Mutations in a nanobody against a carrier domain-containing protein from Paenibacillus

Target, the carrier domain-containing protein (possibly one domain of a longer chain): MDAVNKIADVIVIKVKQLLEFQEDIDLDEDLIALGLNSMDLMALSVDLEDIFNIDFKPEELLFKNFSSIRKLSGLIEKKMNG

Binder, the starting nanobody, numbered sequentially along the chain: QVQLQESGGGLEQAGDSLRLSCAASGLTFPTKIAGWFRQAPGKEREFVAYIIYIYDIEYYTNSVKGRFTISRDNAKNTVYLQMNSLKPEDTAVYYCARKVRRGSGPIVSSMDYWGQGTQVTVSS

The predicted pose of the binder on its target:
Amino acid sequence: MDAVNKIADVIVIKVKQLLEFQEDIDLDEDLIALGLNSMDLMALSVDLEDIFNIDFKPEELLFKNFSSIRKLSGLIEKKMNG
Amino acid sequence: QVQLQESGGGLEQAGDSLRLSCAASGLTFPTKIAGWFRQAPGKEREFVAYIIYIYDIEYYTNSVKGRFTISRDNAKNTVYLQMNSLKPEDTAVYYCARKVRRGSGPIVSSMDYWGQGTQVTVSS
Repeated sequence: MDAVNKIADVIVIKVKQLLEFQEDIDLDEDLIALGLNSMDLMALSVDLEDIFNIDFKPEELLFKNFSSIRKLSGLIEKKMNG
Repeated sequence: QVQLQESGGGLEQAGDSLRLSCAASGLTFPTKIAGWFRQAPGKEREFVAYIIYIYDIEYYTNSVKGRFTISRDNAKNTVYLQMNSLKPEDTAVYYCARKVRRGSGPIVSSMDYWGQGTQVTVSS
């Protein structure tokens, strides 16, 4: 199974917890439109850093990178290559 | 005291397969990440493959994808590396390692416990 798909599944779990969202989230769904705010972004980043053993650079902590499951999964996979 | 013991290294021909094992003893905390790393002469130690235990996510360095498979046997507290289609460039000392503490960073520097290493040599 592709690691990116498993990473995406983990992000969905964490986003659902943060937003108290019960429904499925498509890879390209706009997470900001679903309610992801700056506090959520920081909490998510800390959690994902620990889970995947990665460090986000300050310039990577942007809504642009956290705006969809697909974008965030790709960034995480790239950083796991490390 | 924690001990990791690699086994299964040896001399192989290109195209052959080899399976490495790493048994752990004395662990008092659950494993977060277990992995295989390698160091060729004159080079830095690099990750080969690792497993993130909580989500069973396997990650491989690009040069081994499709050829190597990491796996684990929790009952034996053992991690394996199945190495297929070996190439001379796979020649290195192979180390297993475990991370149990929280934190993040470069994967090699994040490991809490290391084995002593086992030599794998692949001739053309």

Every structure and every effect on binding described here is computed by a prediction model, a reasonable guess at best, and none has been measured.

1. What happens when the third binding loop, CDR3, takes R102Q and I107R together? The double mutant is predicted to destabilize the complex strongly, and the working design stays as it is. In that design Arg102 forms a salt bridge with the target's Asp50, and Ile107 rests against the target's Asn53. With both mutations, the model no longer settles on a reliable placement of the binder. Glutamine is neutral and cannot keep a salt bridge, which probably contributes, but the pair doesn't show how much I107R adds.

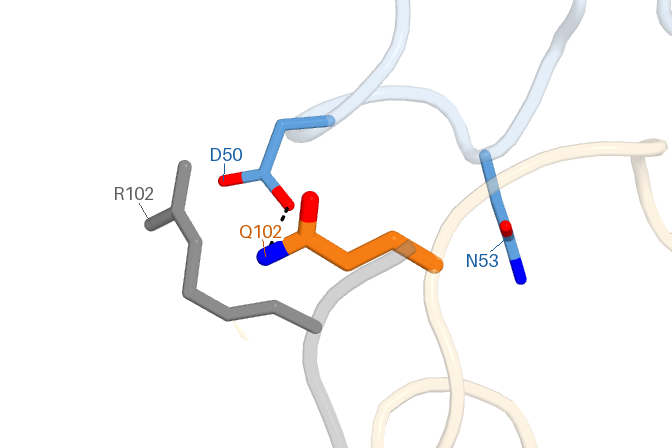
Close-up of R102Q with the target's Asp50 and Asn53; the old side chain is gray, the new one orange and the target's residues blue. Each close-up shows one of several predicted models, with close polar atoms joined by dashes; some don't hold up in repeat predictions, and the text doesn't count them.

2. Can proline serve at two separate places, K32P in CDR1 and G105P in CDR3? This mutant, too, is predicted to destabilize the complex by a large margin, so neither mutation is kept. Lys32 makes a salt bridge with the target's Asp50, while Gly105 hydrogen-bonds through its backbone to the target's Asn53. Neither contact can be read with confidence in the mutant. Proline carries no charge to replace lysine's, a likely part of the loss, though the two changes are not separated.

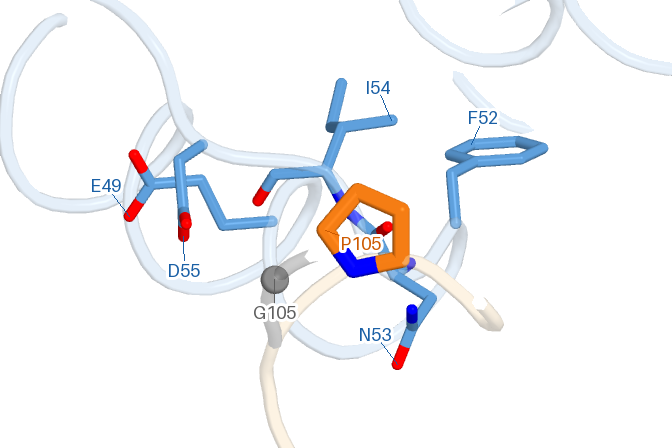
Close-up of G105P, laid onto the earlier design's pose, with the target's Glu49, Phe52, Asn53, Ile54 and Asp55.

3. Suppose CDR3 is trimmed on both sides of its tip, with P106S and S110G. What then? The prediction is again a strongly destabilized complex, and the working design is unchanged. Pro106 only grazes the target's Asn53, whereas Ser110 hydrogen-bonds to that same residue. The mutant has no dependable predicted pose. Glycine has no side chain with which to replace serine's hydrogen bond, so S110G may matter more, but this mutant alone can't prove it.

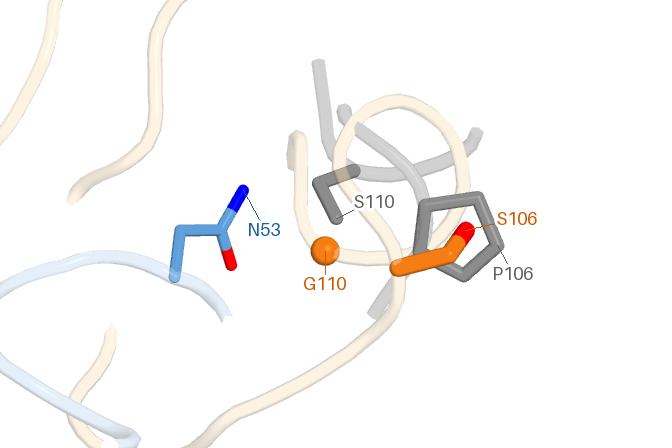
Close-up of P106S and S110G with the target's Asn53.

4. Tyr59, in CDR2, is a large aromatic residue; what if it is cut back to alanine, Y59A? The mutant is predicted to stabilize the complex, and Ala59 enters the working design. Tyrosine touches the target's Ala3, Glu77, Met80 and Asn81, with hydrogen bonds to Asn81 and to the backbone of Glu77; alanine keeps only the contact with Met80. Elsewhere, the binder's Phe47 now meets Asn81, Tyr50 hydrogen-bonds to the backbone of Phe52, and Ile52 reaches Met80, while Ser104 loses its bond to the backbone of Ile54. The smaller side chain may let its neighbors settle closer, but the contacts don't fully explain the gain.

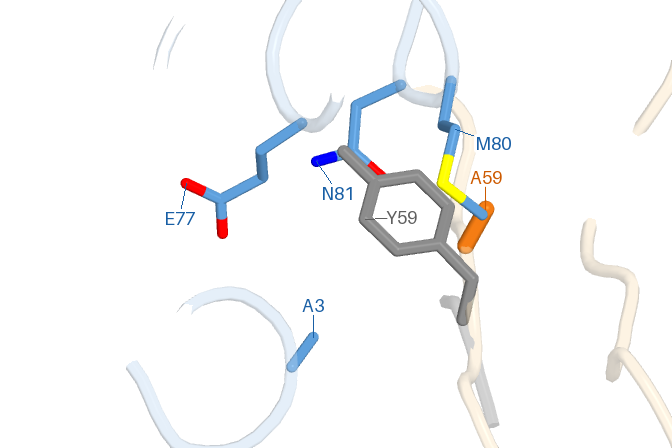
Close-up of Y59A with the target's Ala3, Glu77, Met80 and Asn81.

5. Back in CDR3, what do S104D and G105L do side by side? They are predicted to destabilize the complex severely, and both are dropped. Ser104 lies against the target's Glu49 and Asn53 and hydrogen-bonds to Asp55; Gly105 gives a backbone hydrogen bond to Asn53. The mutant's interface can't be modelled with confidence. Aspartate brings a negative charge toward Glu49 and Asp55, which are negative themselves, so repulsion is a fair inference, with leucine's share left unknown.

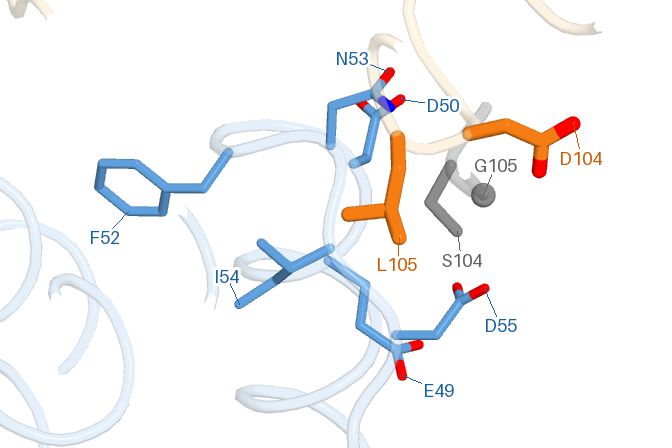
Close-up of S104D and G105L, laid onto the earlier design's pose, with the target's Glu49, Asp50, Phe52, Asn53, Ile54 and Asp55.

6. Would histidine do for the tyrosine at position 50 of CDR2, as Y50H? This single mutant is predicted to destabilize the complex heavily, and Tyr50 remains. The tyrosine lies against the target's Met80 and hydrogen-bonds to the backbone of Phe52; histidine just brushes Met80 and makes no such bond. The binder's Phe47 also lets go of Asn81, and Ile107 of Asn53. Histidine is smaller and more polar, and so probably a poorer partner for the greasy methionine.

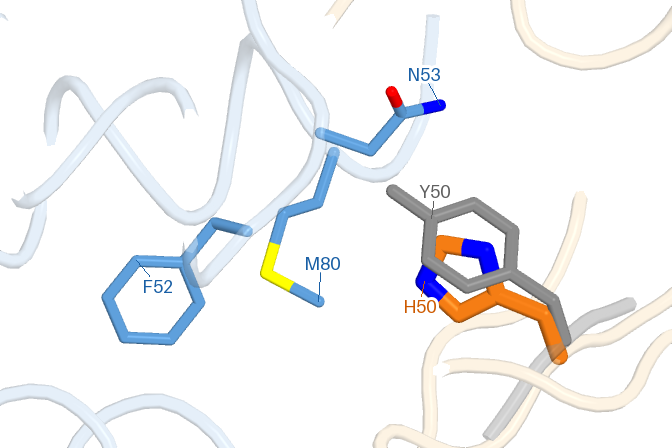
Close-up of Y50H with the target's Phe52, Asn53 and Met80.

7. What if CDR2 is given more bulk at two nearby positions, I57Y and A59L? The complex is predicted to be much less stable, and the working design keeps Ile57 and Ala59. Ile57 nestles among the target's Lys6, Ile7, Phe52 and Met80, and Ala59 touches Met80. No trustworthy pose emerges for the mutant. Extra size may crowd this region, but which mutation does the damage is open.

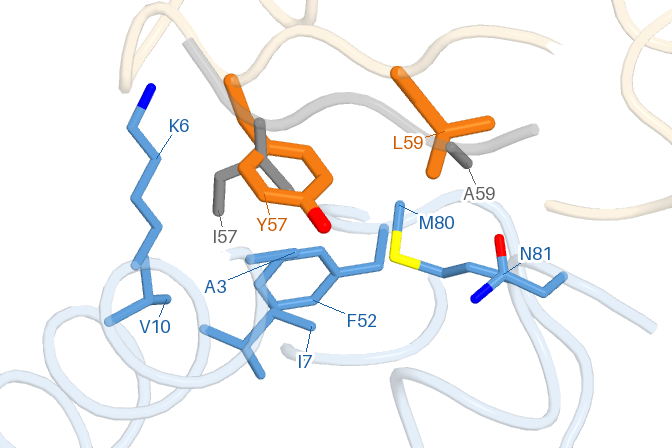
Close-up of I57Y and A59L with the target's Ala3, Lys6, Ile7, Val10, Phe52, Met80 and Asn81.

8. Now one mutation in each of two loops: does the binder tolerate Y55V in CDR2 with I107L in CDR3? The pair is predicted to destabilize the complex by a wide margin, and it goes no further. Tyr55 covers the target's Val10 and Ile51, but valine reaches only Val10. Leu107 hardly meets Asn53, which Ile107 contacts properly. Ser104 regains its bond to the backbone of Ile54, and Tyr50 moves its hydrogen bond from the backbone of Phe52 to that of Met80, yet Ile52 loses Met80 and the backbone of Tyr60 loses Asn81. Valine's smaller surface is a plausible cause, shared to an unknown degree with I107L.

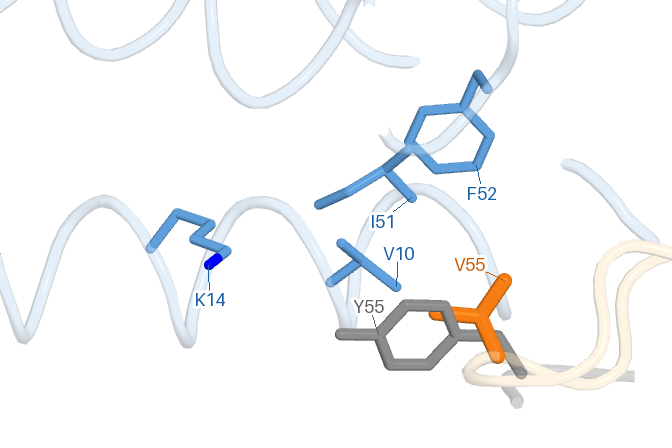
Close-up of Y55V with the target's Val10, Lys14, Ile51 and Phe52.

9. Position 59 again, this time with the largest side chain of all: what do A59W and, in CDR3, P106V bring? This mutant is predicted to stabilize the complex, and Trp59 and Val106 join the working design. Trp59 spreads over the target's Ala3, Ile7, Glu77, Met80 and Asn81, and hydrogen-bonds to Asn81 and to the backbone of Met80. Val106, like Pro106, only skims Asn53. Ser104 recovers its bond to the backbone of Ile54, while Phe47, Tyr50 and Ile52 give up the contacts they gained with Ala59. Tryptophan's broad aromatic surface likely helps, although P106V comes with it and may have a share.

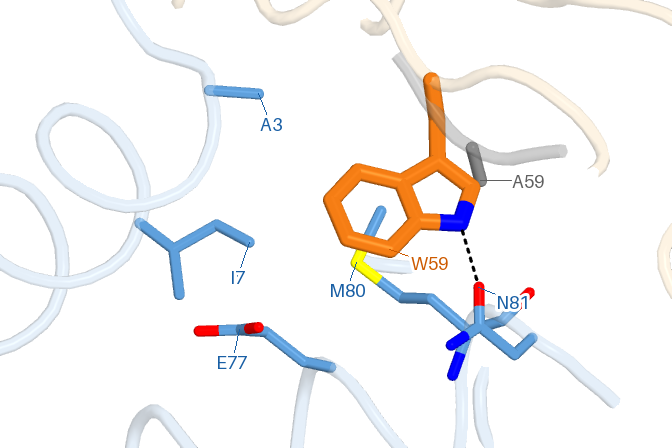
Close-up of A59W with the target's Ala3, Ile7, Glu77, Met80 and Asn81.

10. Is a small polar residue enough at that spot, if W59S is paired with G103K in CDR3? The prediction is a far less stable complex, and both mutations are set aside. Ser59 still touches the target's Met80 and hydrogen-bonds to its backbone, but the contacts with Ala3, Ile7, Glu77 and Asn81 are gone. Residue 103 keeps its backbone hydrogen bond to Asp50 even as lysine. The lost tryptophan surface is the likelier reason, though G103K isn't cleared of blame.

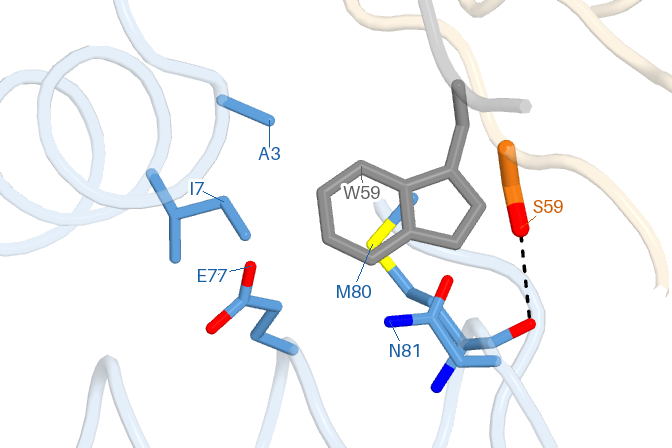
Close-up of W59S with the target's Ala3, Ile7, Glu77, Met80 and Asn81.

11. And I57Y in CDR2, tested by itself beside Trp59? It is predicted to destabilize the complex strongly, so Ile57 stays. The isoleucine sits against the target's Lys6, Ile7 and Phe52, and with tyrosine the model loses any firm placement. Here the mutation stands alone, so the fault is its own; tyrosine is larger and more polar, and probably fits poorly among these residues.

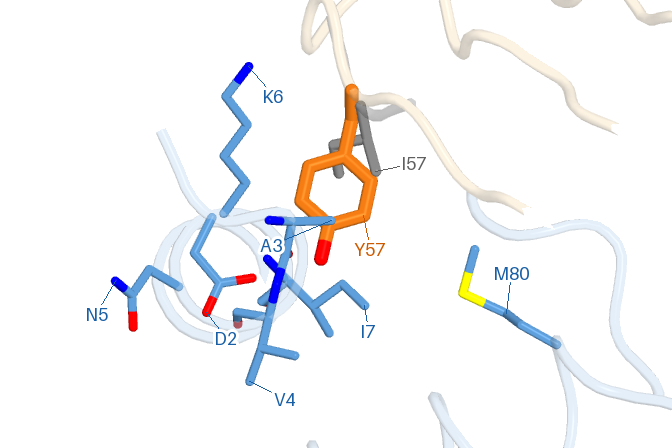
Close-up of I57Y, laid onto the earlier design's pose, with the target's Asp2, Ala3, Val4, Asn5, Lys6, Ile7 and Met80.

12. How does the interface take a gentle swap in CDR2, I52L, alongside S104G in CDR3? Badly: the mutant is predicted to destabilize the complex to a large degree, and the working design doesn't change. Leu52 still lies on the target's Phe52. Gly104, however, merely grazes Asn53 and Asp55, losing Glu49 and the hydrogen bonds to Asp55 and to the backbone of Ile54. Lys99, Gly103 and Ile107 lose contacts as well, while the binder's Ile54 gains one with the target's Ile51. Glycine's missing side chain is the more probable cause, but the two mutations are tested only together.

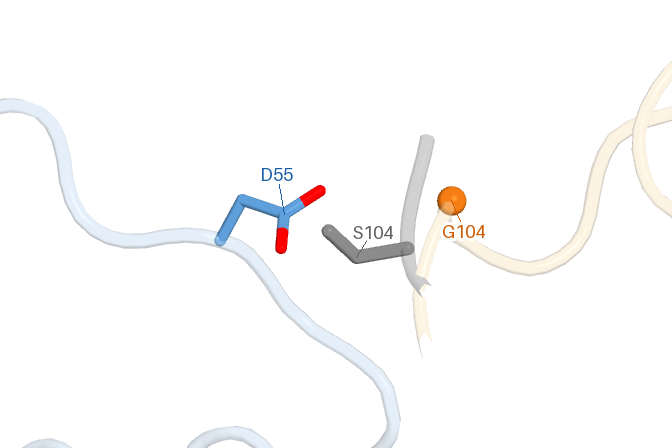
Close-up of S104G, with the old binder laid onto the new pose, and the target's Asp55.

13. Perhaps position 57 accepts an aromatic ring without the hydroxyl: what of I57F, with G105R in CDR3? This mutant is also predicted to destabilize the complex greatly, and it is discarded. Ile57 loses its defined place against Lys6, Ile7 and Phe52, as does Gly105 its backbone hydrogen bond to Asn53, because no pose is reliable. Phenylalanine is greasy like isoleucine but bulkier, so size may be the trouble, unless the arginine is.

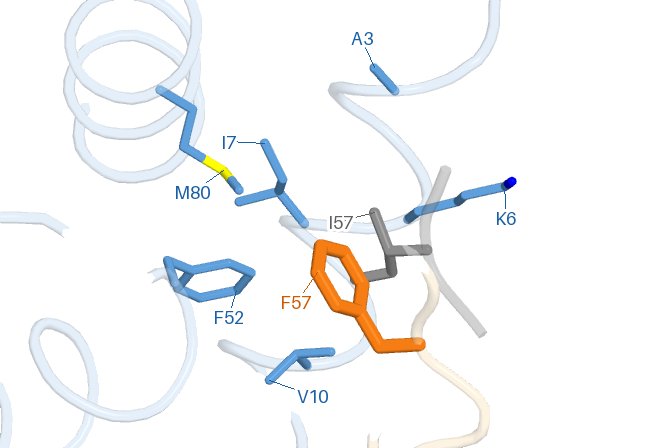
Close-up of I57F with the target's Ala3, Lys6, Ile7, Val10, Phe52 and Met80.

14. What does R101K, a swap of one positive residue for another in CDR3, change? Almost nothing: it is predicted to leave the stability of the complex about the same, and Arg101 is retained. Neither side chain holds a steady contact with the target. With the charge also preserved, a flat result is what one would expect.

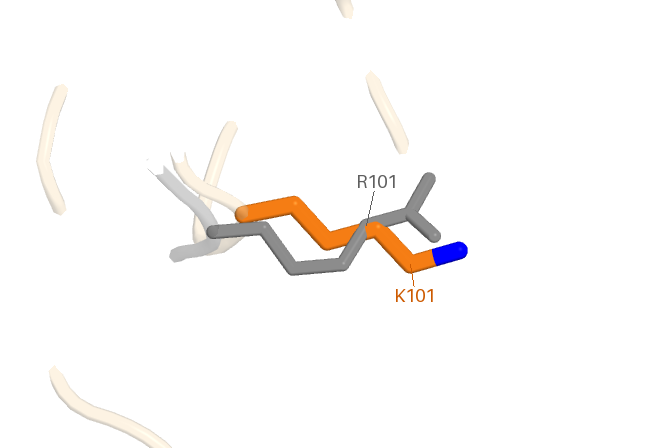
Close-up of R101K, with no target residue near enough to be drawn.

15. Can two neighbors in CDR2 change at once, as D56I and I57V? The complex is predicted to be strongly destabilized, and the working design holds on to Asp56 and Ile57. Asp56 binds the target's Lys6 twice, by a salt bridge and by a backbone hydrogen bond, while Ile57 touches Lys6, Ile7 and Phe52. The mutant gives no clear pose. Isoleucine has no charge to offer the lysine, a likely loss, and valine's slightly smaller side chain may add to it.

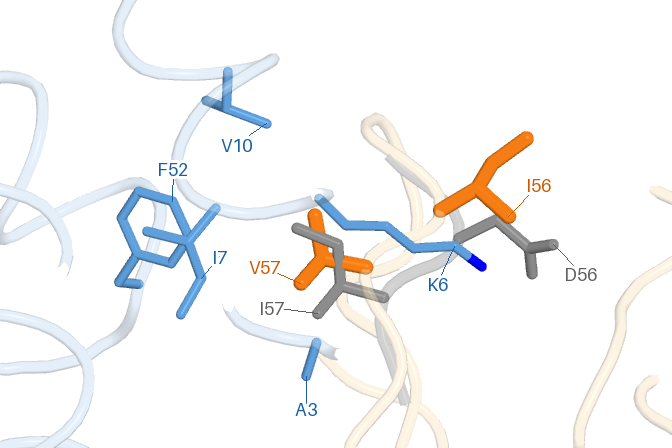
Close-up of D56I and I57V with the target's Ala3, Lys6, Ile7, Val10 and Phe52.

16. What follows if the CDR3 neighbors Gly103 and Ser104 become larger, G103N with S104T? The mutant is predicted to destabilize the complex markedly, and it is not adopted. Both residues lose all steady contact with the target, including the backbone hydrogen bond from Gly103 to Asp50. Gly105, Ile107 and Ser110 also release Asn53. Ser109 picks up hydrogen bonds to Asn53 and Asp55, and Trp59 touches Val4, but these don't make up the difference. The added bulk may push the loop away, with the two mutations inseparable.

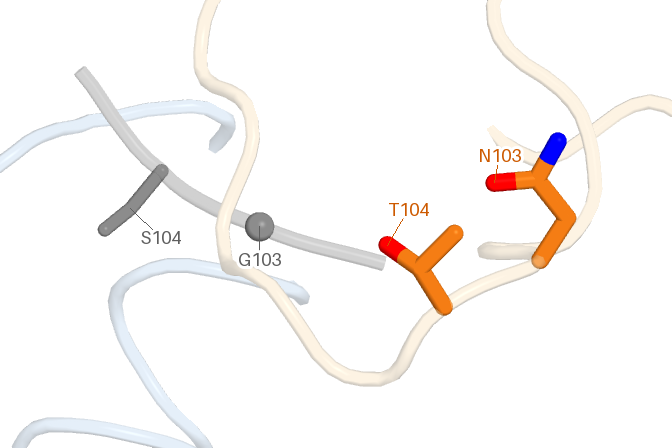
Close-up of G103N and S104T, with the old binder laid onto the new pose and no target residue near enough to be drawn.

17. Two greasy residues turn polar: what do I54E in CDR2 and V106N in CDR3 do? Together they are predicted to stabilize the complex, and Glu54 and Asn106 become part of the working design. Yet position 54 has no steady contact with the target before or after, and position 106 only skims Asn53 in both cases. The contacts therefore don't explain the gain. Polar side chains may simply suit these lightly engaged positions better, and nothing shows which mutation matters.

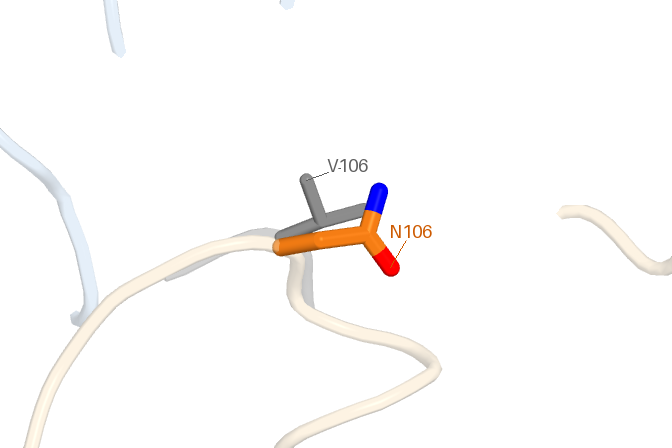
Close-up of V106N, with no target residue near enough to be drawn.

18. Finally, what does S110G do in CDR3 when nothing else changes? It is predicted to destabilize the complex strongly, so Ser110 stays. Its hydrogen bond to the target's Asn53 disappears, and glycine only skims that residue. Lys99 turns to Asp50, gaining a salt bridge, but gives up its hydrogen bond to Asn53; Asp56 loses its salt bridge with Lys6, and Ser104 its contact with Asn53. Losing serine's side chain seems to cost more than the new lysine contacts return.

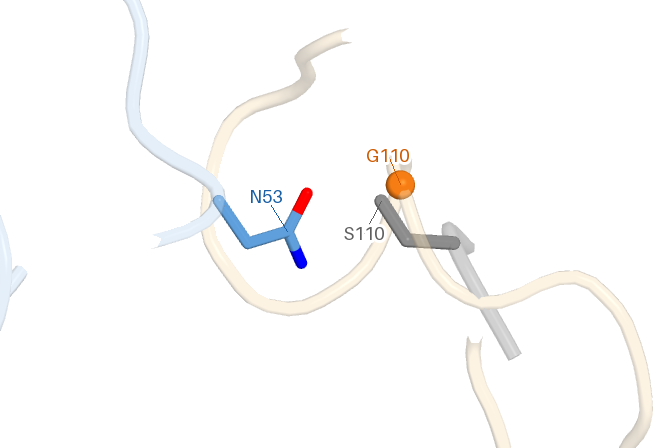
Close-up of S110G with the target's Asn53.

The best design overall is the one from mutant 17, which differs from the start by I54E, Y59W and P106N and is predicted to form a far more stable complex: QVQLQESGGGLEQAGDSLRLSCAASGLTFPTKIAGWFRQAPGKEREFVAYIIYEYDIEWYTNSVKGRFTISRDNAKNTVYLQMNSLKPEDTAVYYCARKVRRGSGNIVSSMDYWGQGTQVTVSS

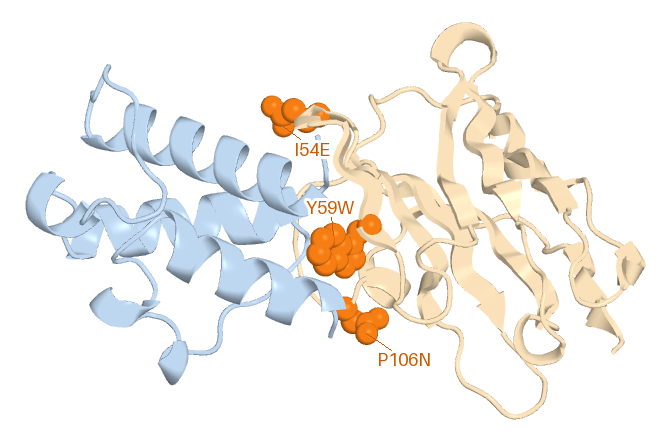
The whole final complex, with the target pale blue, the binder pale orange and the side chains that differ from the start shown as orange spheres.

What, then, does this target want from a binder? In CDR2, the predictions favor a greasy, well-fitted surface. Position 57 wants isoleucine: tyrosine fails alone, and phenylalanine and valine fail in company. Position 50 wants tyrosine rather than histidine, and position 55 probably wants it over valine. Position 59 is subtler, since alanine improves on tyrosine, and tryptophan, arriving with P106V, improves on alanine. Asp56 appears useful for its charge opposite the target's Lys6.

In CDR3, small residues carry much of the contact. Ser110 is needed for its hydrogen bond to Asn53, and every change tried at Ser104, whether to aspartate, glycine or threonine, comes out much worse, though never tested alone. Gly103 and Gly105 are best left as they are, with the same doubt. Positive charge at Lys32 and Arg102 suits the target's Asp50, again judging from paired mutations.

What to avoid is bulk at position 57, negative charge near Glu49 and Asp55, and proline at contact positions. Freedom lies where contact is faint: position 101 accepts lysine, and positions 54 and 106 appear to welcome polar residues, for reasons the contacts leave open.